# An antibody Fv against the helix–loop–helix edge of FitB

A lysine sits in a short loop between two helices of FitB, a probable bacterial ribonuclease, and that loop and its flanking helices formed the binding site for this antibody Fv. All structures and outcomes described here are computed predictions, plausible but never checked by measurement.

Target sequence: MYLLDTNIISELKKLDSGKIHPQVQRWAYSINLMQTKVSVVSITEIRTGILSLARKDQAQAASLDNWFTNRLLPAYRTRTLSVDTEVALICAQLHIPAKRPINDAYIAATAIAHNLTLVTRNVRDFQGLPLMLENPFE

Starting Fv: VH: QVQLVQSGAEVKKPGSSVKVSCKASGYTISDYIMHWVRQAPGQGLEWMGIINPEEDYTYYNQRFKGRVTITADESTSTAYMELSSLRSEDTAVYYCARQNDDDYSFDYWGQGTLVTVSS VL: DIVMTQTPLSLSVTPGQPASISCRSSQSLVNLFGPILLHWYLQKPGQSPQLLIYKVSNRASGVPDRFSGSGSGTDFTLKISRVEAEDVGVYYCMQASNGLVTFGQGTKLEIK

Predicted starting complex, target first:
């Protein structure tokens, strides 16, 4: 069972443009989509990125928003994990002894709470944490 | 108007290397993934690998890993494929092909470069 | 790797008659996030391959409507409703679904 980091969700979108990294495409082909989940934190990050882009390039932002609203959200309607008290308590622990970027901490805490393998491009950001990591780019 | 023009035919000895060029015109080379495909005499097409010049990554068919190197030079609009440790089985026509952004099809192909490996 | 198997390997057709070429993949090409990446190319004698059909059933620019593609899952078909002399060459199917590219063996079309 997998939790997809925001950068993996963004890469999977590139299937539409033919620009997806071949190793990520191979990884995505080899798994069952029902084995993947996403965090509400990643939903926030993607939506924030789309809203920011709309200030610069409305046409591109509209295309991404259509994908987000009509493809991503429906696909994960029952597989988007919230931040509950258990996740929050685990997240607090991850800031000791050293503080981490808050969104990374919540995503890692979600993976730990649900015993999921965290799929990410940035495995170094999560090194030393009590979770399994997978990088499809390698 | 899109055109891919490859370097001329080459005759090589076993154990040497060959570097085939593919000059692109009518589009910006870094905007599209470039594939390399070969065809031995009387045989079918065999995919060798890709380069994404914008993100500067390559990905190779495992059959060729360690012997093939694909590069691109945006300043000259030219992609290159180098095959080392040549064998007689590497005698083939080598093609570059541009990947279409939307569907992964190869919409434009170079004219092909015959590489003959003989002692 | 996904193996692509074409049948027949050779086809001899009277001008004006239909032709059909089958392509079968060793694994399903269905993708939950995107289209089926199955394409057809024609290599005319002495020429480079050229795109004929993309994403199973879409004709490339300039391709006559006598060419059609169909299929799903593991089984795909290229049909030519009325073969003409200019259709001579080798037809290849290609898949790009799994981050690798594999071609079928090719089907040589000849005129009787």
């Amino acid at each position: 069972m997998y939790l997809l980091d925001t950068n993996i969700i963004s890469e999977l979108k590139k299937l539409d443009s033919g620009k997806i990294h071949p190793q990520v495409q191979r990884w995505a082909y080899s798994i069952n989509l029902m084995q993947t989940k996403v965090s509400v934190v990643s939903i926030t990050e993607i939506r924030t990125g789309i809203l920011s882009l709309a200030r610069k390039d409305q046409a591109q932002a509209a295309s991404l928003d259509n994908w987000f609203t009509n493809r991503l959200l429906p696909a994960y309607r029952t597989r988007t994990l919230s931040v509950d008290t258990e996740v929050a308590l685990i997240c607090a622990q991850l800031h000791i002894p050293a503080k981490r970027p808050i969104n990374d901490a919540y995503i890692a805490a979600t993976a730990i709470a649900h015993n999921l393998t965290l799929v990410t491009r940035n495995v170094r950001d999560f090194q030393g944490l009590p979770l399994m990591l997978e990088n499809p780019f390698e | 108007q899109v055109q891919l023009v490859q370097s001329g035919a080459e005759v090589k000895k076993p154990g040497s290397s060959v570097k085939v060029s593919c000059k692109a015109s009518g589009y910006t080379i870094s905007d599209y993934i470039m594939h390399w495909v070969r065809q031995a005499p009387g045989q079918g097409l065999e995919w060798m690998g890709i380069i994404n010049p914008e993100e500067d990554y390559t990905y190779y068919n495992q059959r060729f890993k360690g012997r093939v190197t694909i590069t691109a030079d945006e300043s000259t609009s030219t992609a290159y494929m180098e095959l080392s440790s040549l064998r007689s089985e590497d005698t083939a026509v080598y093609y570059c092909a541009r990947q279409n952004d939307d569907d992964y099809s190869f919409d434009y192909w170079g004219q092909g470069t015959l590489v003959t490996v003989s002692s | 790797d996904i193996v692509m198997t074409q049948t027949p390997l050779s086809l001899s057709v009277t001008p004006g008659q239909p032709a059909s070429i089958s392509c079968r993949s060793s694994q399903s090409l269905v993708n939950l996030f995107g289209p089926i990446l199955l394409h057809w190319y024609l290599q005319k004698p002495g020429q480079s391959p050229q795109l004929l059909i993309y994403k199973v059933s879409n004709r490339a620019s300039g391709v006559p409507d006598r060419f059609s593609g169909s299929g799903s899952g593991t089984d795909f078909t290229l049909k030519i409703s009325r073969v003409e002399a200019e259709d001579v060459g080798v037809y290849y199917c290609m898949q790009a679904s799994n981050g690798l590219v594999t071609f079928g063996q090719g089907t040589k079309l000849e005129i009787k």

Numbering runs sequentially along each chain and follows no antibody scheme. At the start, the heavy chain met that lysine, target Lys19, along with His21 and Pro22, while the light chain reached target Leu15, Gln25, Tyr29 and Arg71. Each candidate was made from the parent, meaning the best design so far.

## CDR-H2 and the light chain along the Pro22–Tyr29 helix

Heavy-chain Y57S removed a ring that lay against target His21 and Pro22. With it introduced, predicted affinity fell. The model found no reliable pose, but serine is probably too small to cover those two rings.

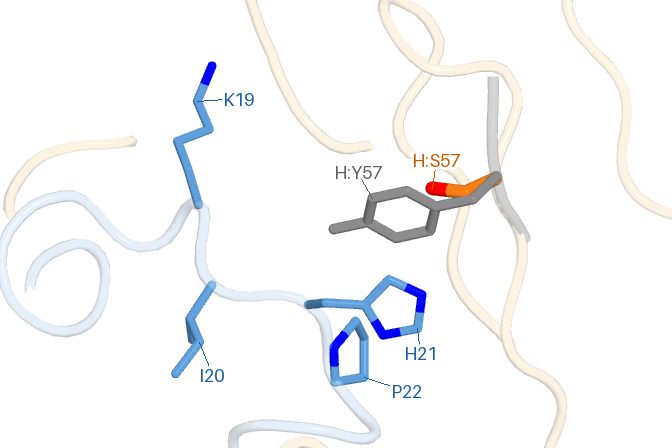
Heavy-chain Y57S laid onto the parent's pose near target His21 and Pro22, with the old side chain gray, the new one orange and target residues blue. These views use one predicted model apiece and draw its polar contacts as dashes; the description keeps to bonds found in a majority of the models.

Light-chain S28L+N98Q altered two neighbours of target Tyr29: Ser28 hydrogen-bonded to it through the backbone, and Asn98 rested against it. The pair appeared to compromise modelled binding. The complex could not be placed with confidence, leaving the cause unclear.

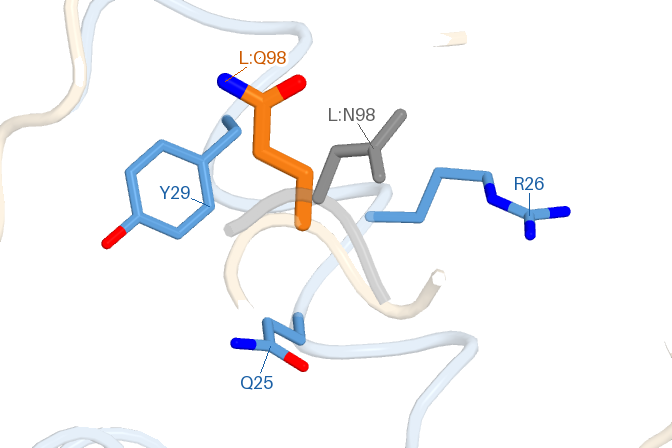
Light-chain N98Q beside target Gln25, Arg26 and Tyr29.

Light-chain N98D+G99E changed the same asparagine and a glycine that grazed target Pro22, Gln25 and Arg26. Introducing them lowered predicted affinity, and no dependable pose emerged. Two adjacent carboxylates may be costly to bury, or the glycine's position may lack room.

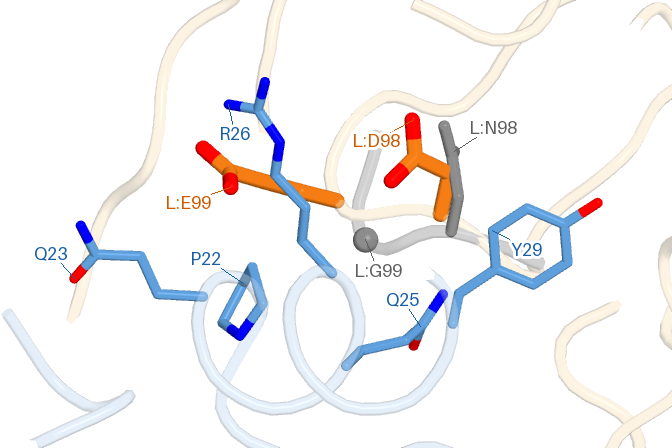
Light-chain N98D+G99E with target Pro22, Gln25, Arg26 and Tyr29.

Heavy-chain M34I+Y57I replaced a methionine with no stable target contact and the tyrosine over target His21 and Pro22. By the model's reckoning, this candidate was a weaker binder than the parent. Its pose was uncertain; isoleucine may be a poor substitute for a flat ring, though M34I could also have contributed.

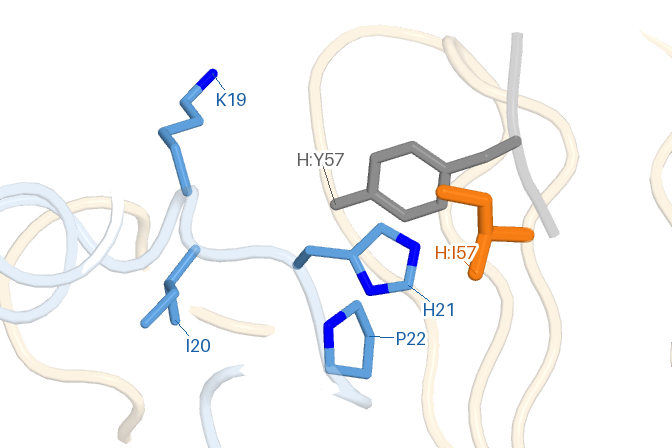
Heavy-chain Y57I near target His21 and Pro22.

In light-chain A96Y+L100Q, the original alanine's backbone had hydrogen-bonded to target Gln25, and the leucine had brushed target Arg26. With both mutations in place, computed affinity fell, so the starting design remained the parent. Crowding by tyrosine is conceivable, but there was no trustworthy pose to inspect.

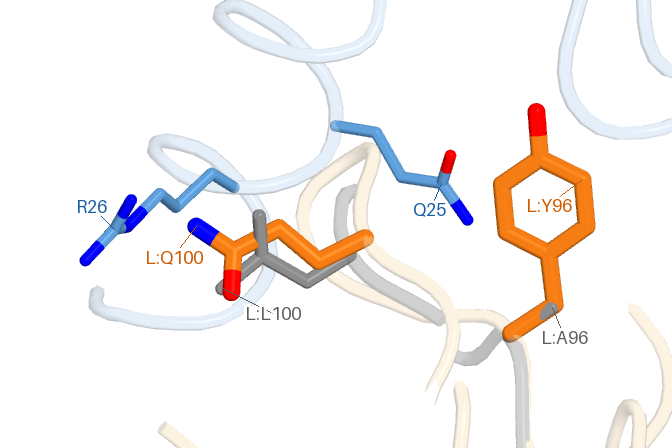
Light-chain A96Y+L100Q laid onto the parent's pose beside target Gln25 and Arg26.

## CDR-H3 and the Lys19 loop

Heavy-chain Y104G removed a tyrosine that hydrogen-bonded to the target's Leu15 backbone and pressed against its Gly18 and Gln25. In the model, this boosted binding greatly, and the candidate became the parent. Gly104 made a backbone-to-backbone hydrogen bond with target Ser17, while light-chain Pro35 settled against target Asp16 and light-chain Lys55 bonded to that residue's backbone. Despite its own contacts, the ring had probably kept both chains from seating closely.

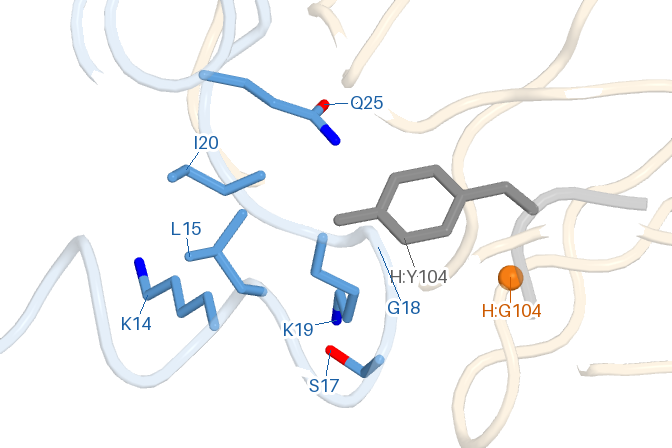
Heavy-chain Y104G among target Leu15, Ser17, Gly18 and Gln25.

Heavy-chain D101G removed an aspartate that lay against target Lys19 and formed a salt bridge with it. Introducing it left predicted affinity about the same, and the parent was kept. Glycine only skimmed target Ser17 and Lys19, suggesting that the bridge was worth little, as is common where water competes for the charges.

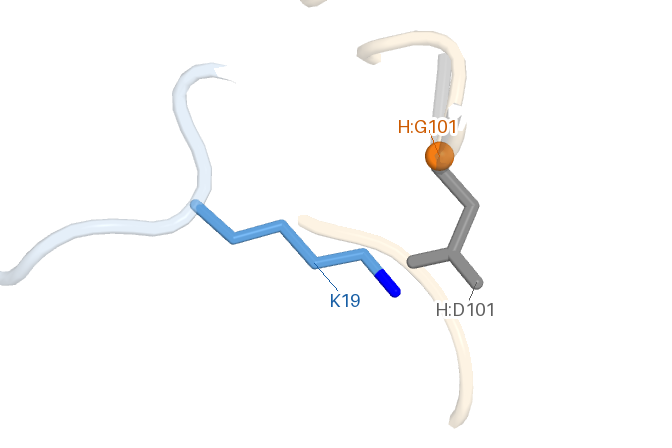
Heavy-chain D101G beside target Lys19.

Heavy-chain D101W exchanged that same partner of target Lys19 for tryptophan. The model judged it a weaker binder than the parent. The indole packed against the lysine without pairing its charge. Since glycine had also lost the bridge, bulk was the likelier problem.

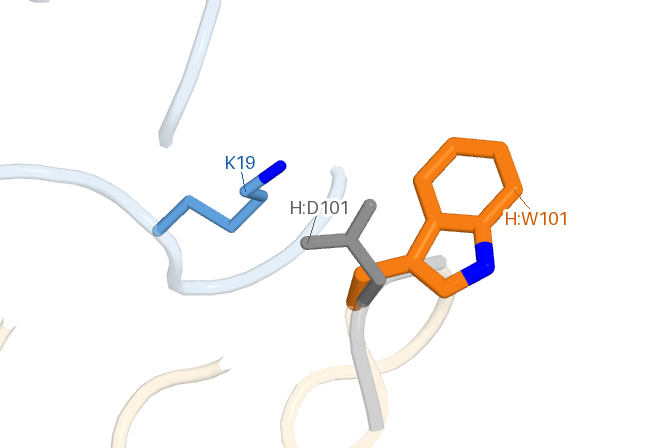
Heavy-chain D101W beside target Lys19.

Heavy-chain D102E + light-chain L100F changed two marginal contacts, the first with target Asp16 and Ser17, the second with target Arg26. With these introduced, predicted affinity held steady, and neither was carried forward. Glu102 stayed marginal, Phe100 leaned on Arg26, and heavy-chain Asp101 lost its salt bridge. These changes may have been small or may have cancelled.

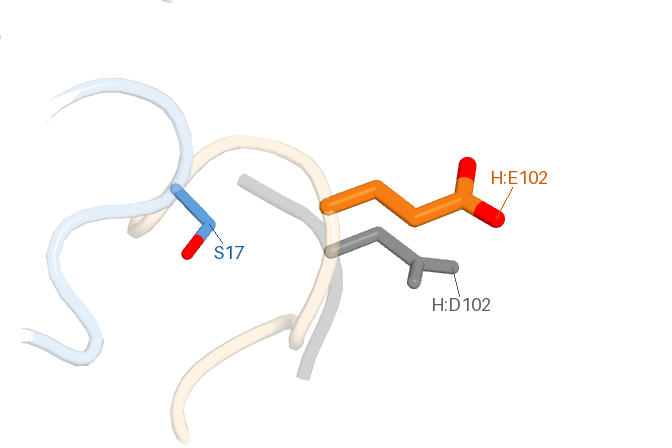
Heavy-chain D102E near target Ser17.

## The light-chain loops from Arg71 to Tyr29

Light-chain F33L+P35D replaced a phenylalanine and a proline in CDR-L1. The former had nestled among target Leu12, Leu15, Leu33 and Tyr76, its backbone bonded to target Arg71; the latter had touched target Asp16. The pair appeared to boost modelled binding and became the parent.

Asp35 kept the Asp16 contact and added a salt bridge to Arg71. The new leucine retained the backbone bond and met target Lys13 and Leu15. Nearby, light-chain Asn31 bonded to the target's Leu15 backbone, and light-chain Leu32 reached target Leu12 and Ile31. The charge pair plausibly anchored the loop, although neither mutation was tested alone.

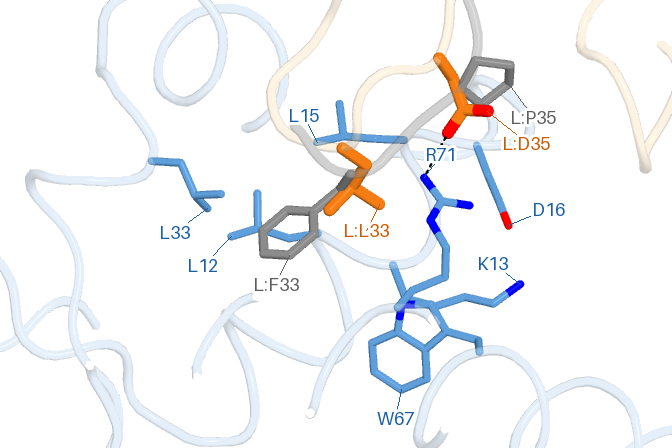
Light-chain F33L+P35D with target Leu12, Lys13, Leu15, Asp16 and Arg71.

Light-chain D35S+L100P replaced that bridging aspartate and a leucine now resting on target Arg26. Introducing them lowered predicted affinity sharply. Ser35 hydrogen-bonded to target Asp16, but the Arg71 bridge was gone and Pro100 scarcely reached Arg26. Light-chain Ile2 and Leu32 also lost packing. The missing charge, a proline-distorted CDR-L3, or both could be responsible.

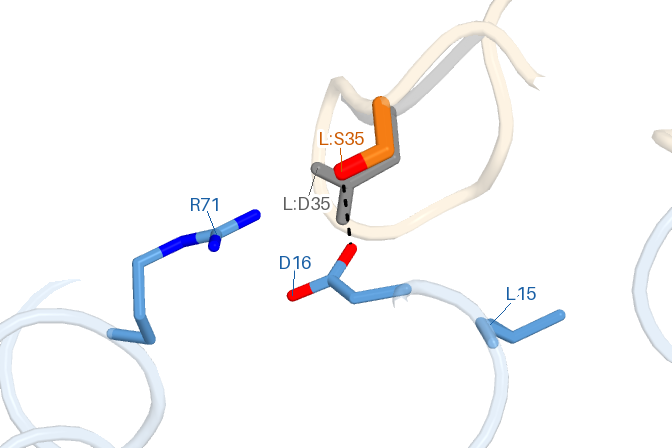
Light-chain D35S near target Leu15, Asp16 and Arg71.

Light-chain L33D+N98H changed the leucine against target Lys13 and Leu15 and the asparagine against target Tyr29. By the model's reckoning, this was a far weaker binder than the parent. Asp33 traded its packing and backbone bond for a salt bridge with target Arg71. His98 still touched Tyr29, but light-chain Ile2 and Ser28 no longer did. A carboxylate probably suits the leucine-rich patch poorly, though histidine may share the blame.

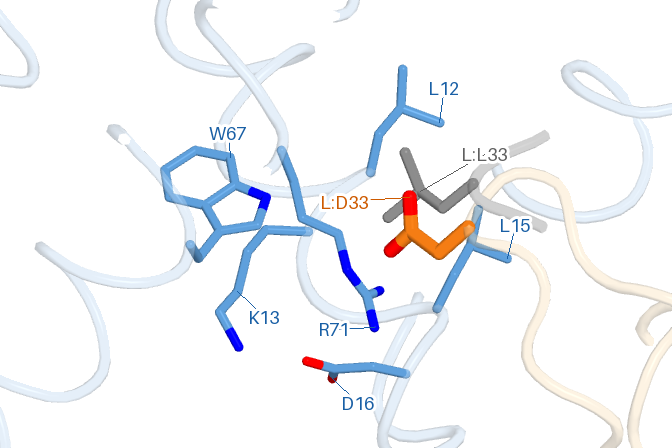
Light-chain L33D among target Leu12, Lys13, Leu15 and Arg71.

Light-chain L33F+L37N restored the ring in place of that same leucine and changed Leu37, which lightly touched target Leu15 through Gly18 and Gln25. The pair appeared neutral in the model, and the parent stayed. Phe33 covered target Leu12 and Leu15, Asn37 remained peripheral, and light-chain Asn31 lost its hydrogen bond. A gain at one position could have masked a loss at the other.

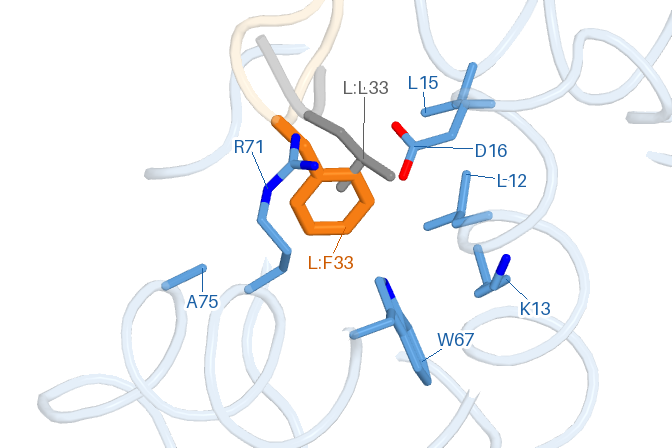
Light-chain L33F near target Leu12, Leu15, Arg71 and Ala75.

In light-chain K55N+S97Q, the original lysine had bonded to the target's Asp16 backbone, and the serine's backbone to target Gln25. Introducing the pair lowered computed affinity greatly. Gln97 kept its bond and reached target Tyr29, but Asn55 made no lasting contact, and light-chain Asn31 and Leu32 lost packing. Asparagine was probably too short to replace lysine, though its effect was not isolated.

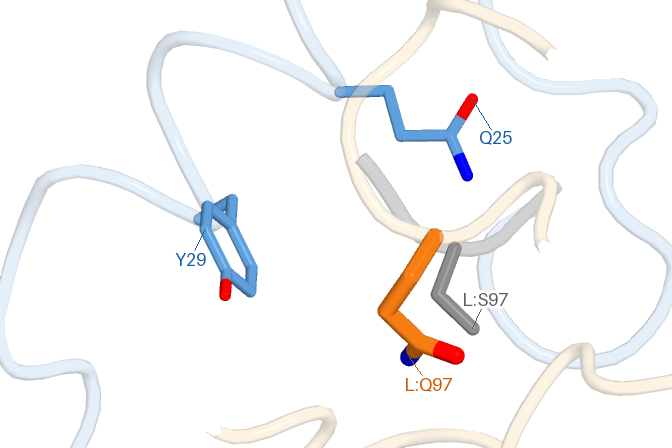
Light-chain S97Q beside target Gln25 and Tyr29.

Heavy-chain N100L + light-chain N98H replaced two asparagines, the first grazing target Ser17 and the second lying against target Tyr29. With these introduced, predicted affinity fell steeply. Leu100 found no steady partner, while His98 added a hydrogen bond to Tyr29. The heavy chain gained polar contacts but lost packing at target Pro22 and Gln23 and a bond to target Gly18, suggesting an unfavorable shift in its seating.

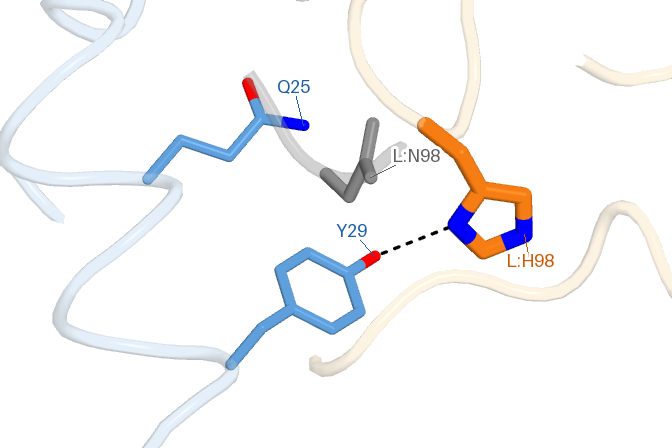
Light-chain N98H beside target Gln25 and Tyr29.

## CDR-H2 and the surface around Leu15

Heavy-chain P53L + light-chain L33F changed a proline with no stable target contact and the leucine against target Lys13 and Leu15. The model rated this candidate a stronger binder, and it became the parent. Phe33 spanned target Leu12, Leu15, Leu33 and Tyr76 and kept the backbone bond to target Arg71; heavy-chain Leu53 made no steady contact. Fuller hydrophobic packing is a reasonable explanation, but L33F had been neutral alongside L37N, and P53L may have helped indirectly.

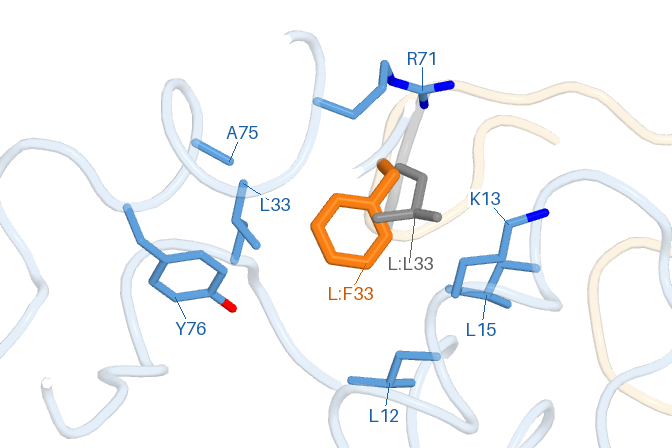
Light-chain L33F among target Leu12, Leu15, Leu33 and Tyr76.

Light-chain L37Y enlarged a residue that only brushed target Leu15, Asp16, Gly18 and Gln25. It appeared to compromise predicted binding and was not kept. Tyrosine hydrogen-bonded along the target backbone from Leu15 to Gly18, but light-chain Asn31 lost its hold on Leu15, light-chain Asp35 came close to the like-charged Asp16, and heavy-chain Asp101 lost its bridge. The ring probably disturbed more than its bonds repaid.

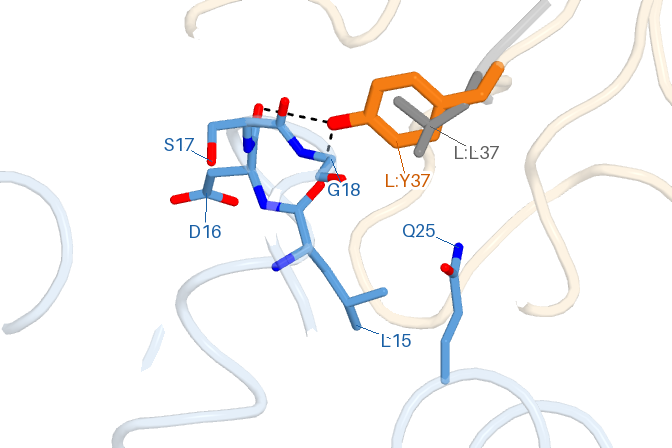
Light-chain L37Y with target Leu15, Asp16, Ser17, Gly18 and Gln25.

## The whole interface

The best design carried heavy-chain P53L+Y104G and light-chain P35D, with light-chain Phe33 back as it began. It was predicted to bind far better than the start, with a confidently modelled interface.

Final Fv: VH: QVQLVQSGAEVKKPGSSVKVSCKASGYTISDYIMHWVRQAPGQGLEWMGIINLEEDYTYYNQRFKGRVTITADESTSTAYMELSSLRSEDTAVYYCARQNDDDGSFDYWGQGTLVTVSS VL: DIVMTQTPLSLSVTPGQPASISCRSSQSLVNLFGDILLHWYLQKPGQSPQLLIYKVSNRASGVPDRFSGSGSGTDFTLKISRVEAEDVGVYYCMQASNGLVTFGQGTKLEIK

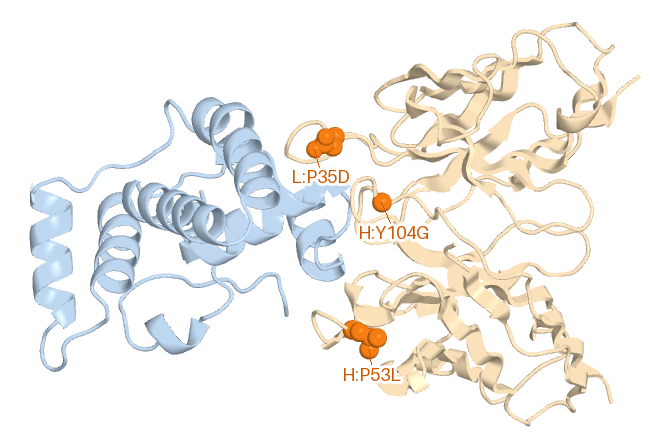
The final complex, with the target pale blue, the binder pale orange and side chains that differ from the start as orange spheres.

The predictions favor a close approach to the target backbone from Leu15 to Gly18, with glycine at heavy-chain 104 and a long donor such as lysine at light-chain 55. In CDR-L1 they favor a hydrophobic residue at position 33, phenylalanine in the best design, against the target's leucines, and aspartate at 35 opposite target Arg71. Along the neighbouring helix, they favor keeping heavy-chain Tyr57 over target Pro22 and light-chain Asn98 against target Tyr29. Apart from heavy-chain 57 and 104, these preferences rest on paired mutations and are less certain.

They argue against charge in the leucine patch and against large rings at heavy-chain 101 and 104 or light-chain 37. Around the target's Lys19 loop, the model favors leaving room for a close fit over adding bulk, even bulk that brings hydrogen bonds.